# Varying a nanobody against a Deinococcus PqqD family protein

Our target was a PqqD family protein from Deinococcus: MWEAHPEVLVTDLGDELVLMHTGSSQMFQLNGSGRVVWQALPATTRQIASTLTGAFEVEDSQAERDADTLLADLEAKNLIQRR

Our starting nanobody, numbered sequentially along its chain, was: EVQLVESGGGLVQPGGSLRLSCAASGRTSSIDIMAWYRQAPGKGRELVAGILRGGNTFYADSVKGRFTISRDNAKNTLYLQMNSLRPEDTAVYYCAAGLNILFLGMGIYRIEFPYWGQGTLVTVSS

Here is the predicted structure of the unmutated complex.
């Protein structure tokens, strides 16, 4: 189960999000599928993959690989954490 | 190859107002975000306000309702209108310009700020 890191501040601008990690002061802009994935949190990798398949033109197997890669990258940036 | 020059800082009493300007020159068409940061004595640099290419603005909680960021594209100038100033707003204010130069996957961009001005000092004191 993945959840947003508690040190991330989120500003919801409607069609995009601006994230700031208060500990590192790093800033991110999320739109498209990145925004959709973020808004699905807290979620399992499976649920993220399902969200991507439902929202975008990707095959189920590709969505699972994309979800694994995306979540690993987000965790490495301290934007998400495991429960 | 973007140059940023701040102006408008100064000494002001609590409750007063100042308007900061940041003149941008060079390859400004490539900029994805502009922002104001500030650094108070003995503290780290912190975000004050930002404006995205599409015009959306966002603010630190400490300045919401008192500060307004805006941009004049014809003059390539970023502004920060600061009202109801408090002693804790005392800081060197920096203009920054940022790019979406890292991708983390579908629709996720890391914002990097390679361009900074020299800073302008705002002192709020009675």
């Amino acid at each position: 189960m993945w959840e947003a890191h508690p040190e991330v501040l989120v500003t919801d601008l409607g069609d995009e999000l601006v994230l700031m990690h208060t500990g590192s002061s790093q800033m991110f802009q999320l739109n498209g599928s990145g925004r959709v994935v973020w808004q699905a949190l807290p979620a399992t990798t499976r649920q993220i993959a399902s969200t991507l398949t439902g929202a975008f033109e990707v095959e189920d197997s590709q969505a699972e690989r994309d979800a694994d890669t995306l979540l690993a990258d987000l965790e490495a940036k301290n934007l998400i954490q495991r429960r | 190859e973007v140059q940023l020059v701040e102006s408008g800082g100064g000494l002001v009493q609590p409750g007063g107002s100042l308007r900061l300007s940041c003149a941008a020159s060079g390859r400004t068409s490539s900029i994805d975000i502009m922002a104001w940061y500030r650094q108070a004595p003995g503290k780290g640099r912190e975000l004050v306000a930002g404006i995205l290419r599409g015009g959306n603005t966002f603010y630190a909680d400490s300045v919401k309702g008192r500060f307004t960021i805006s941009r004049d594209n014809a003059k390539n100038t970023l502004y920060l209108q600061m009202n109801s100033l408090r002693p804790e707003d005392t800081a060197v204010y920096y203009c920054a310009a940022g790019l979406n130069i890292l991708f983390l996957g579908m629709g996720i961009y890391r914002i990097e700020f390679p361009y900074w001005g020299q800073g302008t000092l705002v002192t709020v004191s009675s």

Every structure and binding outcome here was computed, not measured.

## Round 1

We began with leucine in place of Gly105, a residue in the binder's CDR3 loop with no lasting target contact. Owing to this mutation, the predicted complex weakened greatly, and we kept the starting design as the parent. No reliable pose emerged, perhaps because the loop needed glycine's small size or flexibility.

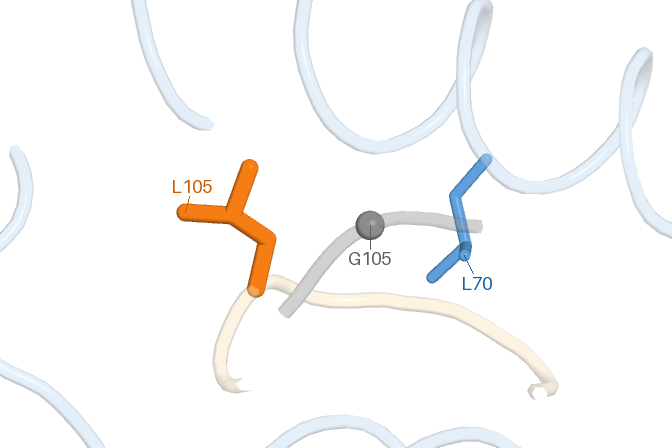
Leucine (orange) in place of Gly105 (gray), overlaid on the parent's pose, with target Leu70 in blue. The close-ups each come from a single predicted structure, whose polar contacts are dashed; some don't hold up in repeat predictions, and the text doesn't count them.

## Round 2

Next came serine in place of Leu104, which lay against the target's Phe28 and Lys77. It would seem that this left predicted affinity higher, and the variant became the parent. Serine only grazed target Leu70 and Asp73, while the binder's Phe103 gained contact with Asp73. A small polar residue may have let the loop settle against this partly charged helix.

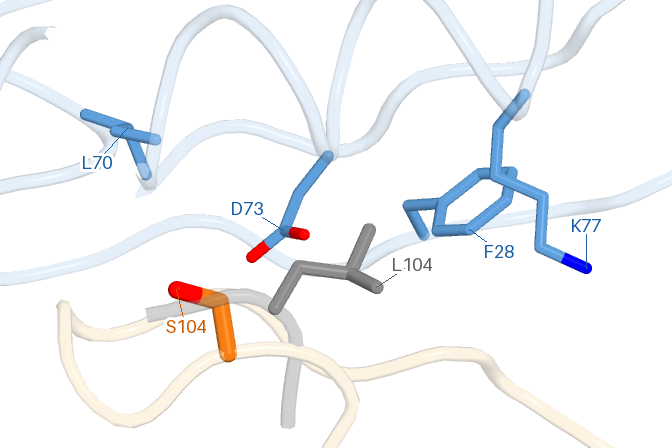
Serine in place of Leu104, with target Phe28, Leu70, Asp73 and Lys77.

## Round 3

In CDR2, we saw arginine in place of Asn56, which touched target Leu13 and hydrogen-bonded to Glu16. The variant showed poorer predicted binding and was dropped. Arginine bonded to Leu13's backbone and formed a salt bridge with target Asp15, but the Glu16 bond vanished, and binder Leu47 and Leu52 lost some packing. Those losses apparently outweighed the charge pairing.

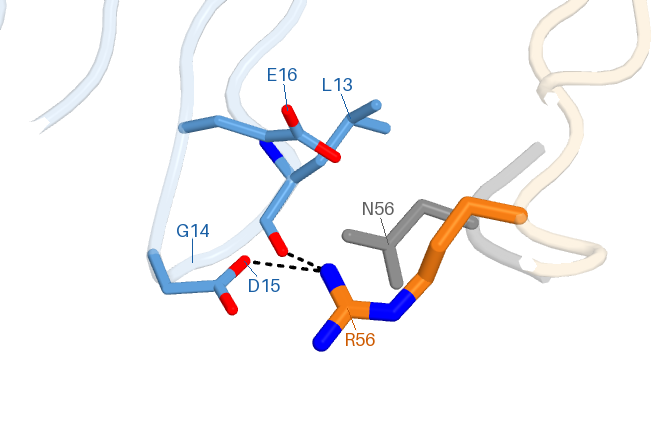
Arginine in place of Asn56, with target Leu13, Gly14, Asp15 and Glu16.

## Round 4

Let's talk about leucine in place of Phe103, whose ring met the target's Phe28, Asp73 and Lys77. It hardly changed predicted binding, so the parent stayed. Leucine held on to Phe28 and Lys77, though binder Leu52 and Ile108 shed some contact. The ring seemed dispensable.

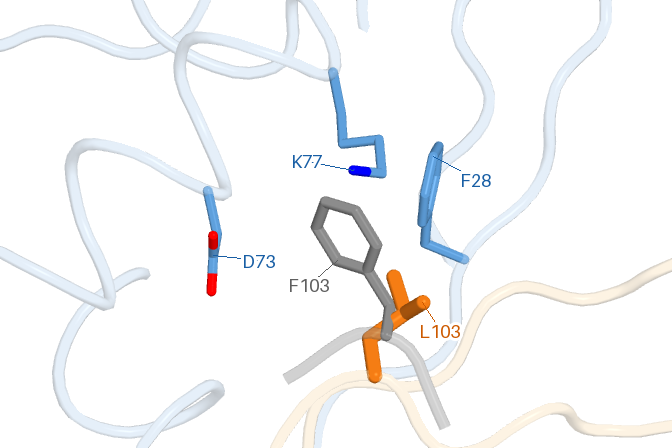
Leucine in place of Phe103, with target Phe28, Asp73 and Lys77.

## Round 5

Then came valine in place of Tyr109, which paired backbone to backbone with Gln29 on a target strand. The modelled complex weakened as a result, and tyrosine stayed. The pairing survived, but the binder shifted, gaining contacts elsewhere while its Asn56 and Asn100 lost hydrogen bonds. Tyrosine's ring may have helped orient the loop.

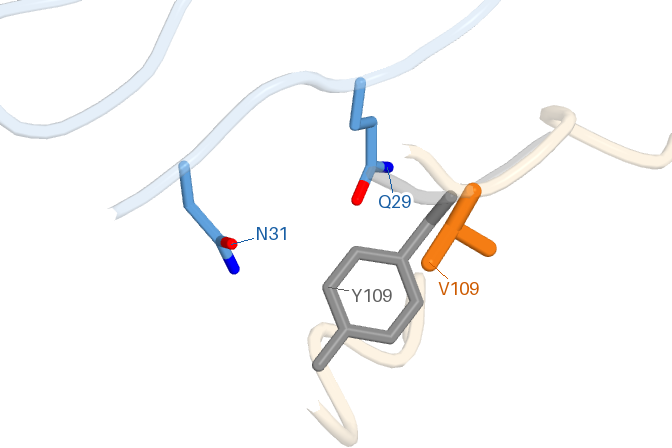
Valine in place of Tyr109, with target Gln29 and Asn31.

## Round 6

Next door, we had phenylalanine in place of Arg110, which rested on target Phe28, near the similarly charged Lys77. This appeared to leave predicted affinity far lower, and the parent stood. The ring touched target Gln26 and Phe28, while binder Asn56 lost its bond to target Glu16. Arginine's flexible, polar side chain perhaps mattered more than any repulsion.

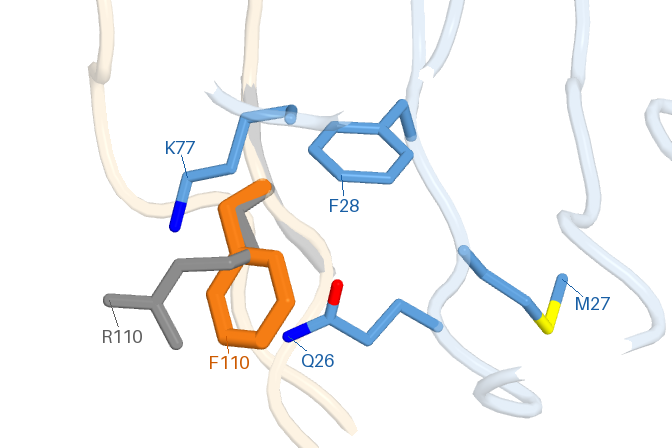
Phenylalanine in place of Arg110, with target Gln26, Met27, Phe28 and Lys77.

## Round 7

Earlier in CDR3 came leucine in place of Asn100, a hydrogen-bond partner of target Gln29. This variant showed better predicted binding and became the parent. Leucine packed against Gln29, as did the binder's Tyr109. Burying a polar group costs its bonds to water, so nonpolar packing may have been the better bargain.

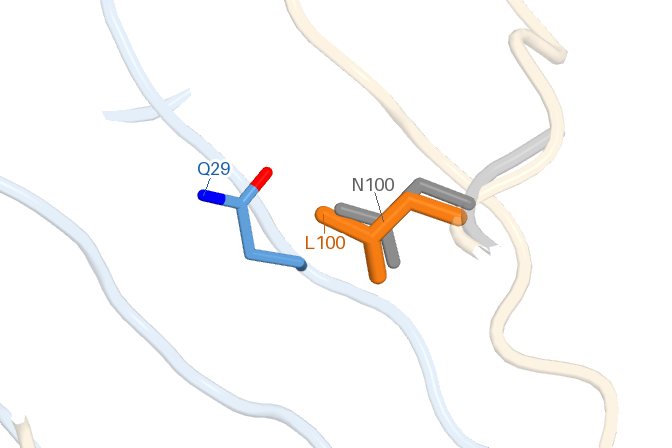
Leucine in place of Asn100, with target Gln29.

## Round 8

Let's turn to tyrosine in place of Arg110, the residue lying on target Phe28 near Lys77. It hurt predicted binding, and arginine remained. Like phenylalanine, tyrosine touched target Gln26 and Phe28 and removed a positive charge. The contacts did not explain the loss.

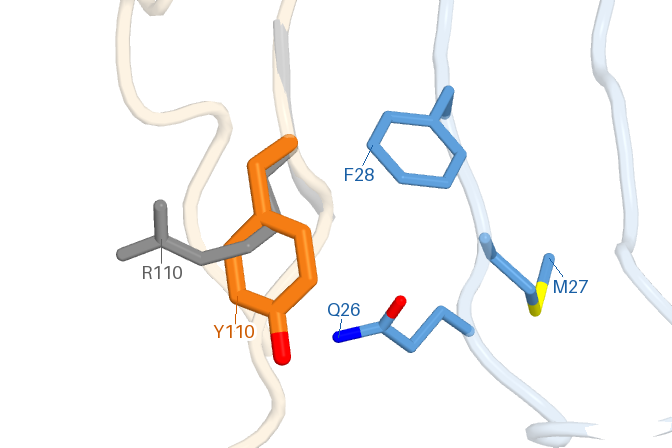
Tyrosine in place of Arg110, with target Gln26, Met27 and Phe28.

## Round 9

Back in CDR2, we had glutamate in place of Leu52, which brushed the target's Leu13, Glu16 and Val18. Owing to this mutation, the computed complex weakened sharply, so leucine stayed. Glutamate hydrogen-bonded to target Gln29 but sat close to Glu16. A partly greasy, already acidic patch was probably a poor home for negative charge.

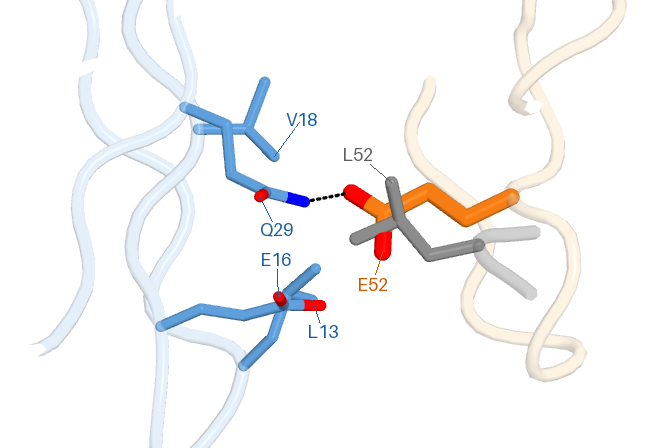
Glutamate in place of Leu52, with target Leu13, Glu16, Val18 and Gln29.

## Round 10

This round put proline in place of Met106, which touched target Asp66 and Leu70 and bonded to Gly34's backbone. Predicted affinity came out higher, and proline was carried forward. Its backbone kept that bond and added one to target Ser33, while binder Phe103 and Ile108 gained packing. Proline's rigid ring may have held the loop in a suitable shape.

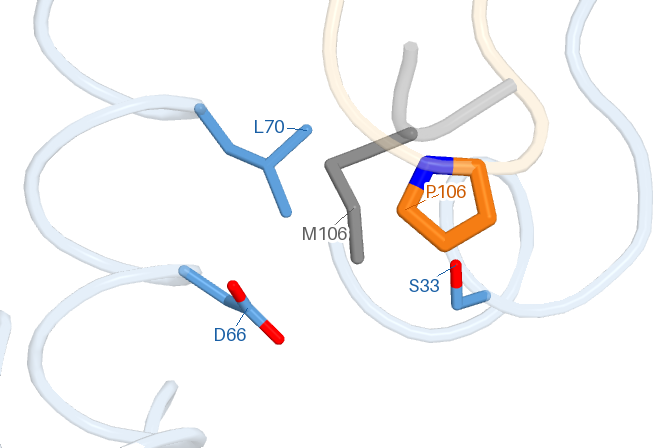
Proline in place of Met106, with target Ser33, Asp66 and Leu70.

## Round 11

Next was isoleucine in place of Tyr109, the backbone partner of target Gln29. The variant showed much poorer predicted binding and was set aside. Isoleucine kept the pairing and packed against Gln29, yet the pose moved, and binder Asn56 lost its bonds to target Asp15 and Glu16. Hydrophobicity alone apparently could not replace tyrosine.

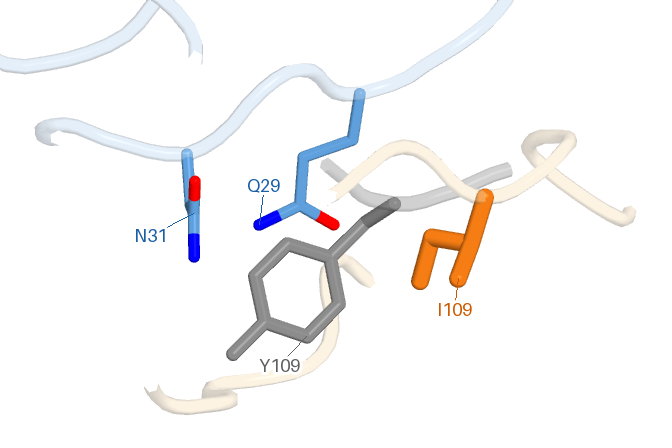
Isoleucine in place of Tyr109, with target Gln29 and Asn31.

## Round 12

Let's talk about proline in place of Phe113, which lightly touched target Met27. It badly hurt predicted binding, and the parent stood. The variant had no dependable pose. With so little direct contact at stake, proline may have distorted the base of CDR3 or removed the ring's internal support.

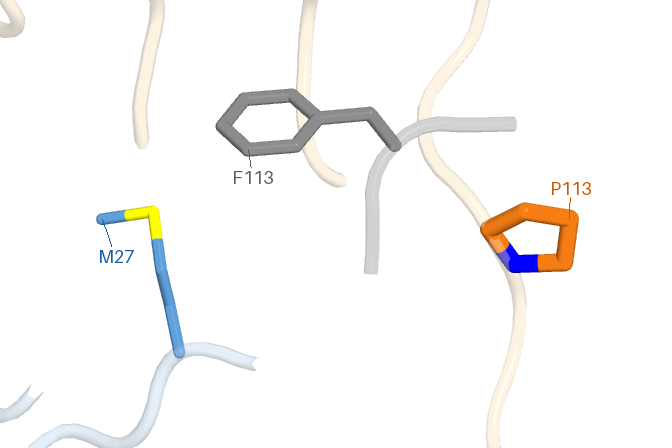
Proline in place of Phe113, overlaid on the parent's pose, with target Met27.

## Round 13

Then we had arginine in place of Tyr109, still paired with target Gln29. With this mutation the modelled complex weakened greatly, and we kept tyrosine. The backbone bond persisted, but the binder shifted and its Asn56 lost hydrogen bonds, much as with isoleucine. Such similar effects from unlike side chains pointed to tyrosine's absence as the likely cause.

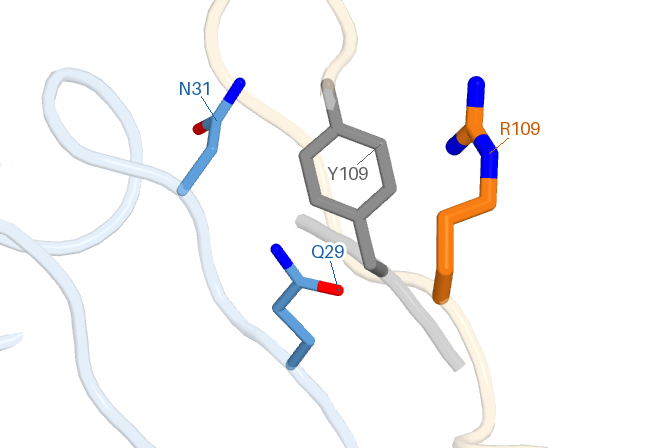
Arginine in place of Tyr109, with target Gln29 and Asn31.

## Round 14

Next came lysine in place of Ile111, which bonded to target Met27's backbone and lay across Met27, Phe28 and Gln29. It would seem that this left predicted affinity far lower, and the parent stayed. No convincing pose emerged. This site probably needed a compact hydrophobic side chain, and lysine was long and charged.

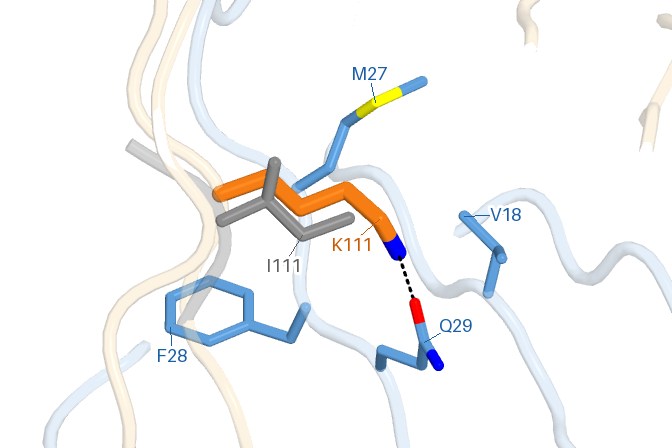
Lysine in place of Ile111, with target Val18, Met27, Phe28 and Gln29.

## Round 15

We then saw tryptophan in place of Ile111, over that same target strand. This variant showed far poorer predicted binding and was dropped. Tryptophan kept the backbone bond, touched target Val18 and Met27, and hydrogen-bonded to Gln29, but no longer packed against Phe28 or Gln29. It was probably too bulky to sit as isoleucine had.

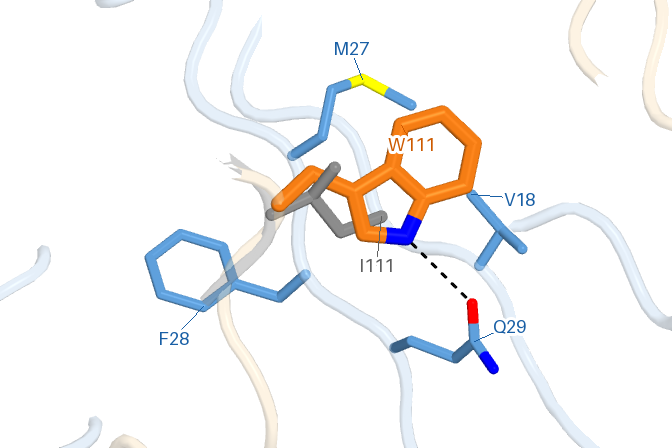
Tryptophan in place of Ile111, with target Val18, Met27, Phe28 and Gln29.

## Round 16

Let's revisit leucine in place of Phe103, which touched target Phe28, Asp73 and Lys77, now in a parent carrying Leu100 and Pro106. It helped predicted binding and was kept. Leucine lay against Asp73 and Lys77, and the backbones of binder Ser104 and Gly105 gained hydrogen bonds to Asp73. The mutation had been neutral earlier, so the altered loop may have let the smaller residue pay off.

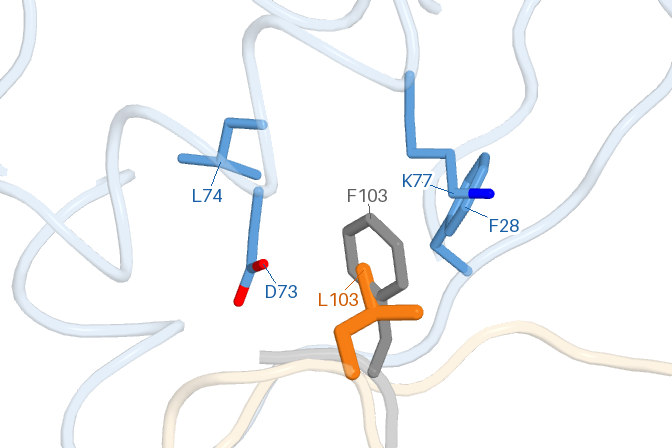
Leucine in place of Phe103, with target Phe28, Asp73, Leu74 and Lys77.

## Round 17

This round put isoleucine in place of Leu52, which skimmed target Leu13, Glu16 and Val18. Owing to the swap, the predicted complex weakened, and leucine remained. Isoleucine brushed those residues and Gln29, while binder Phe113 lost contact with target Met27. Side-chain shape seemed to matter even at this light contact.

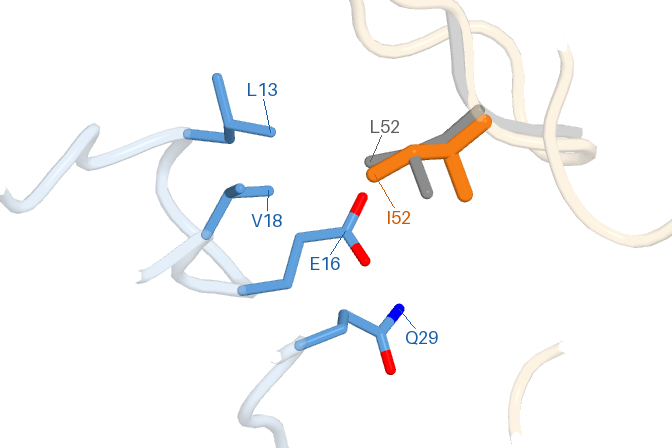
Isoleucine in place of Leu52, with target Leu13, Glu16, Val18 and Gln29.

## Round 18

Then came leucine in place of Pro106, which rested on target Leu70. This appeared to leave predicted affinity far lower, and proline stayed. Leucine touched target Asp66, Thr69 and Leu70 and made backbone bonds to Ser33 and Gly34, but binder residues 103 to 105 lost packing and backbone bonds to target Asp73. Proline had probably maintained the bend that positioned them.

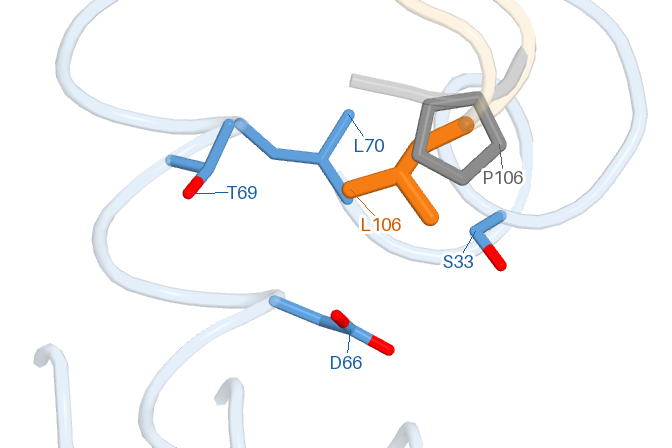
Leucine in place of Pro106, with target Ser33, Asp66, Thr69 and Leu70.

## What the predictions favored

The best design came from round 16 and carried Leu100, Leu103, Ser104 and Pro106. It had a confidently modelled interface and was predicted to bind far better than the start.

Its sequence was: EVQLVESGGGLVQPGGSLRLSCAASGRTSSIDIMAWYRQAPGKGRELVAGILRGGNTFYADSVKGRFTISRDNAKNTLYLQMNSLRPEDTAVYYCAAGLLILLSGPGIYRIEFPYWGQGTLVTVSS

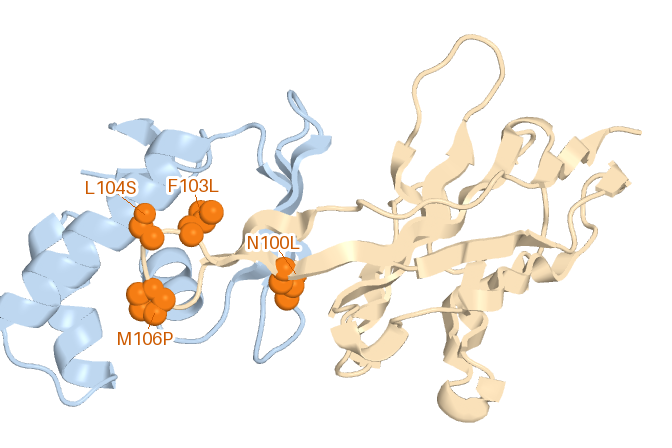
The whole final complex, with the target pale blue, the binder pale orange and side chains that differ from the start as orange spheres.

So what did this target want? The predictions favored a CDR3 whose backbone, at Gly107, Tyr109 and Ile111, paired with target Asn31, Gln29 and Met27. Along that strand, the binder did best with tyrosine at 109, arginine at 110, a compact isoleucine at 111 and a nonpolar leucine at 100, while its Ile108 nestled among target Leu30, Leu70 and Leu74.

Facing target Asp73, they favored a bend of leucine, serine, glycine and proline at binder positions 103 to 106. Elsewhere, the framework's hydrophobic Leu47 and Phe58, never varied here, covered target Val18, Met20 and Met27, and the binder's short, polar Asn56 bonded to target Glu16.

The predictions argued against giving the binder charge or altered branching at 52, arginine at 56, leucine at 104 to 106, aromatic rings at 110, charge or bulk at 111, or proline at 113. New contacts seldom seemed worth disturbing the fit of the loops.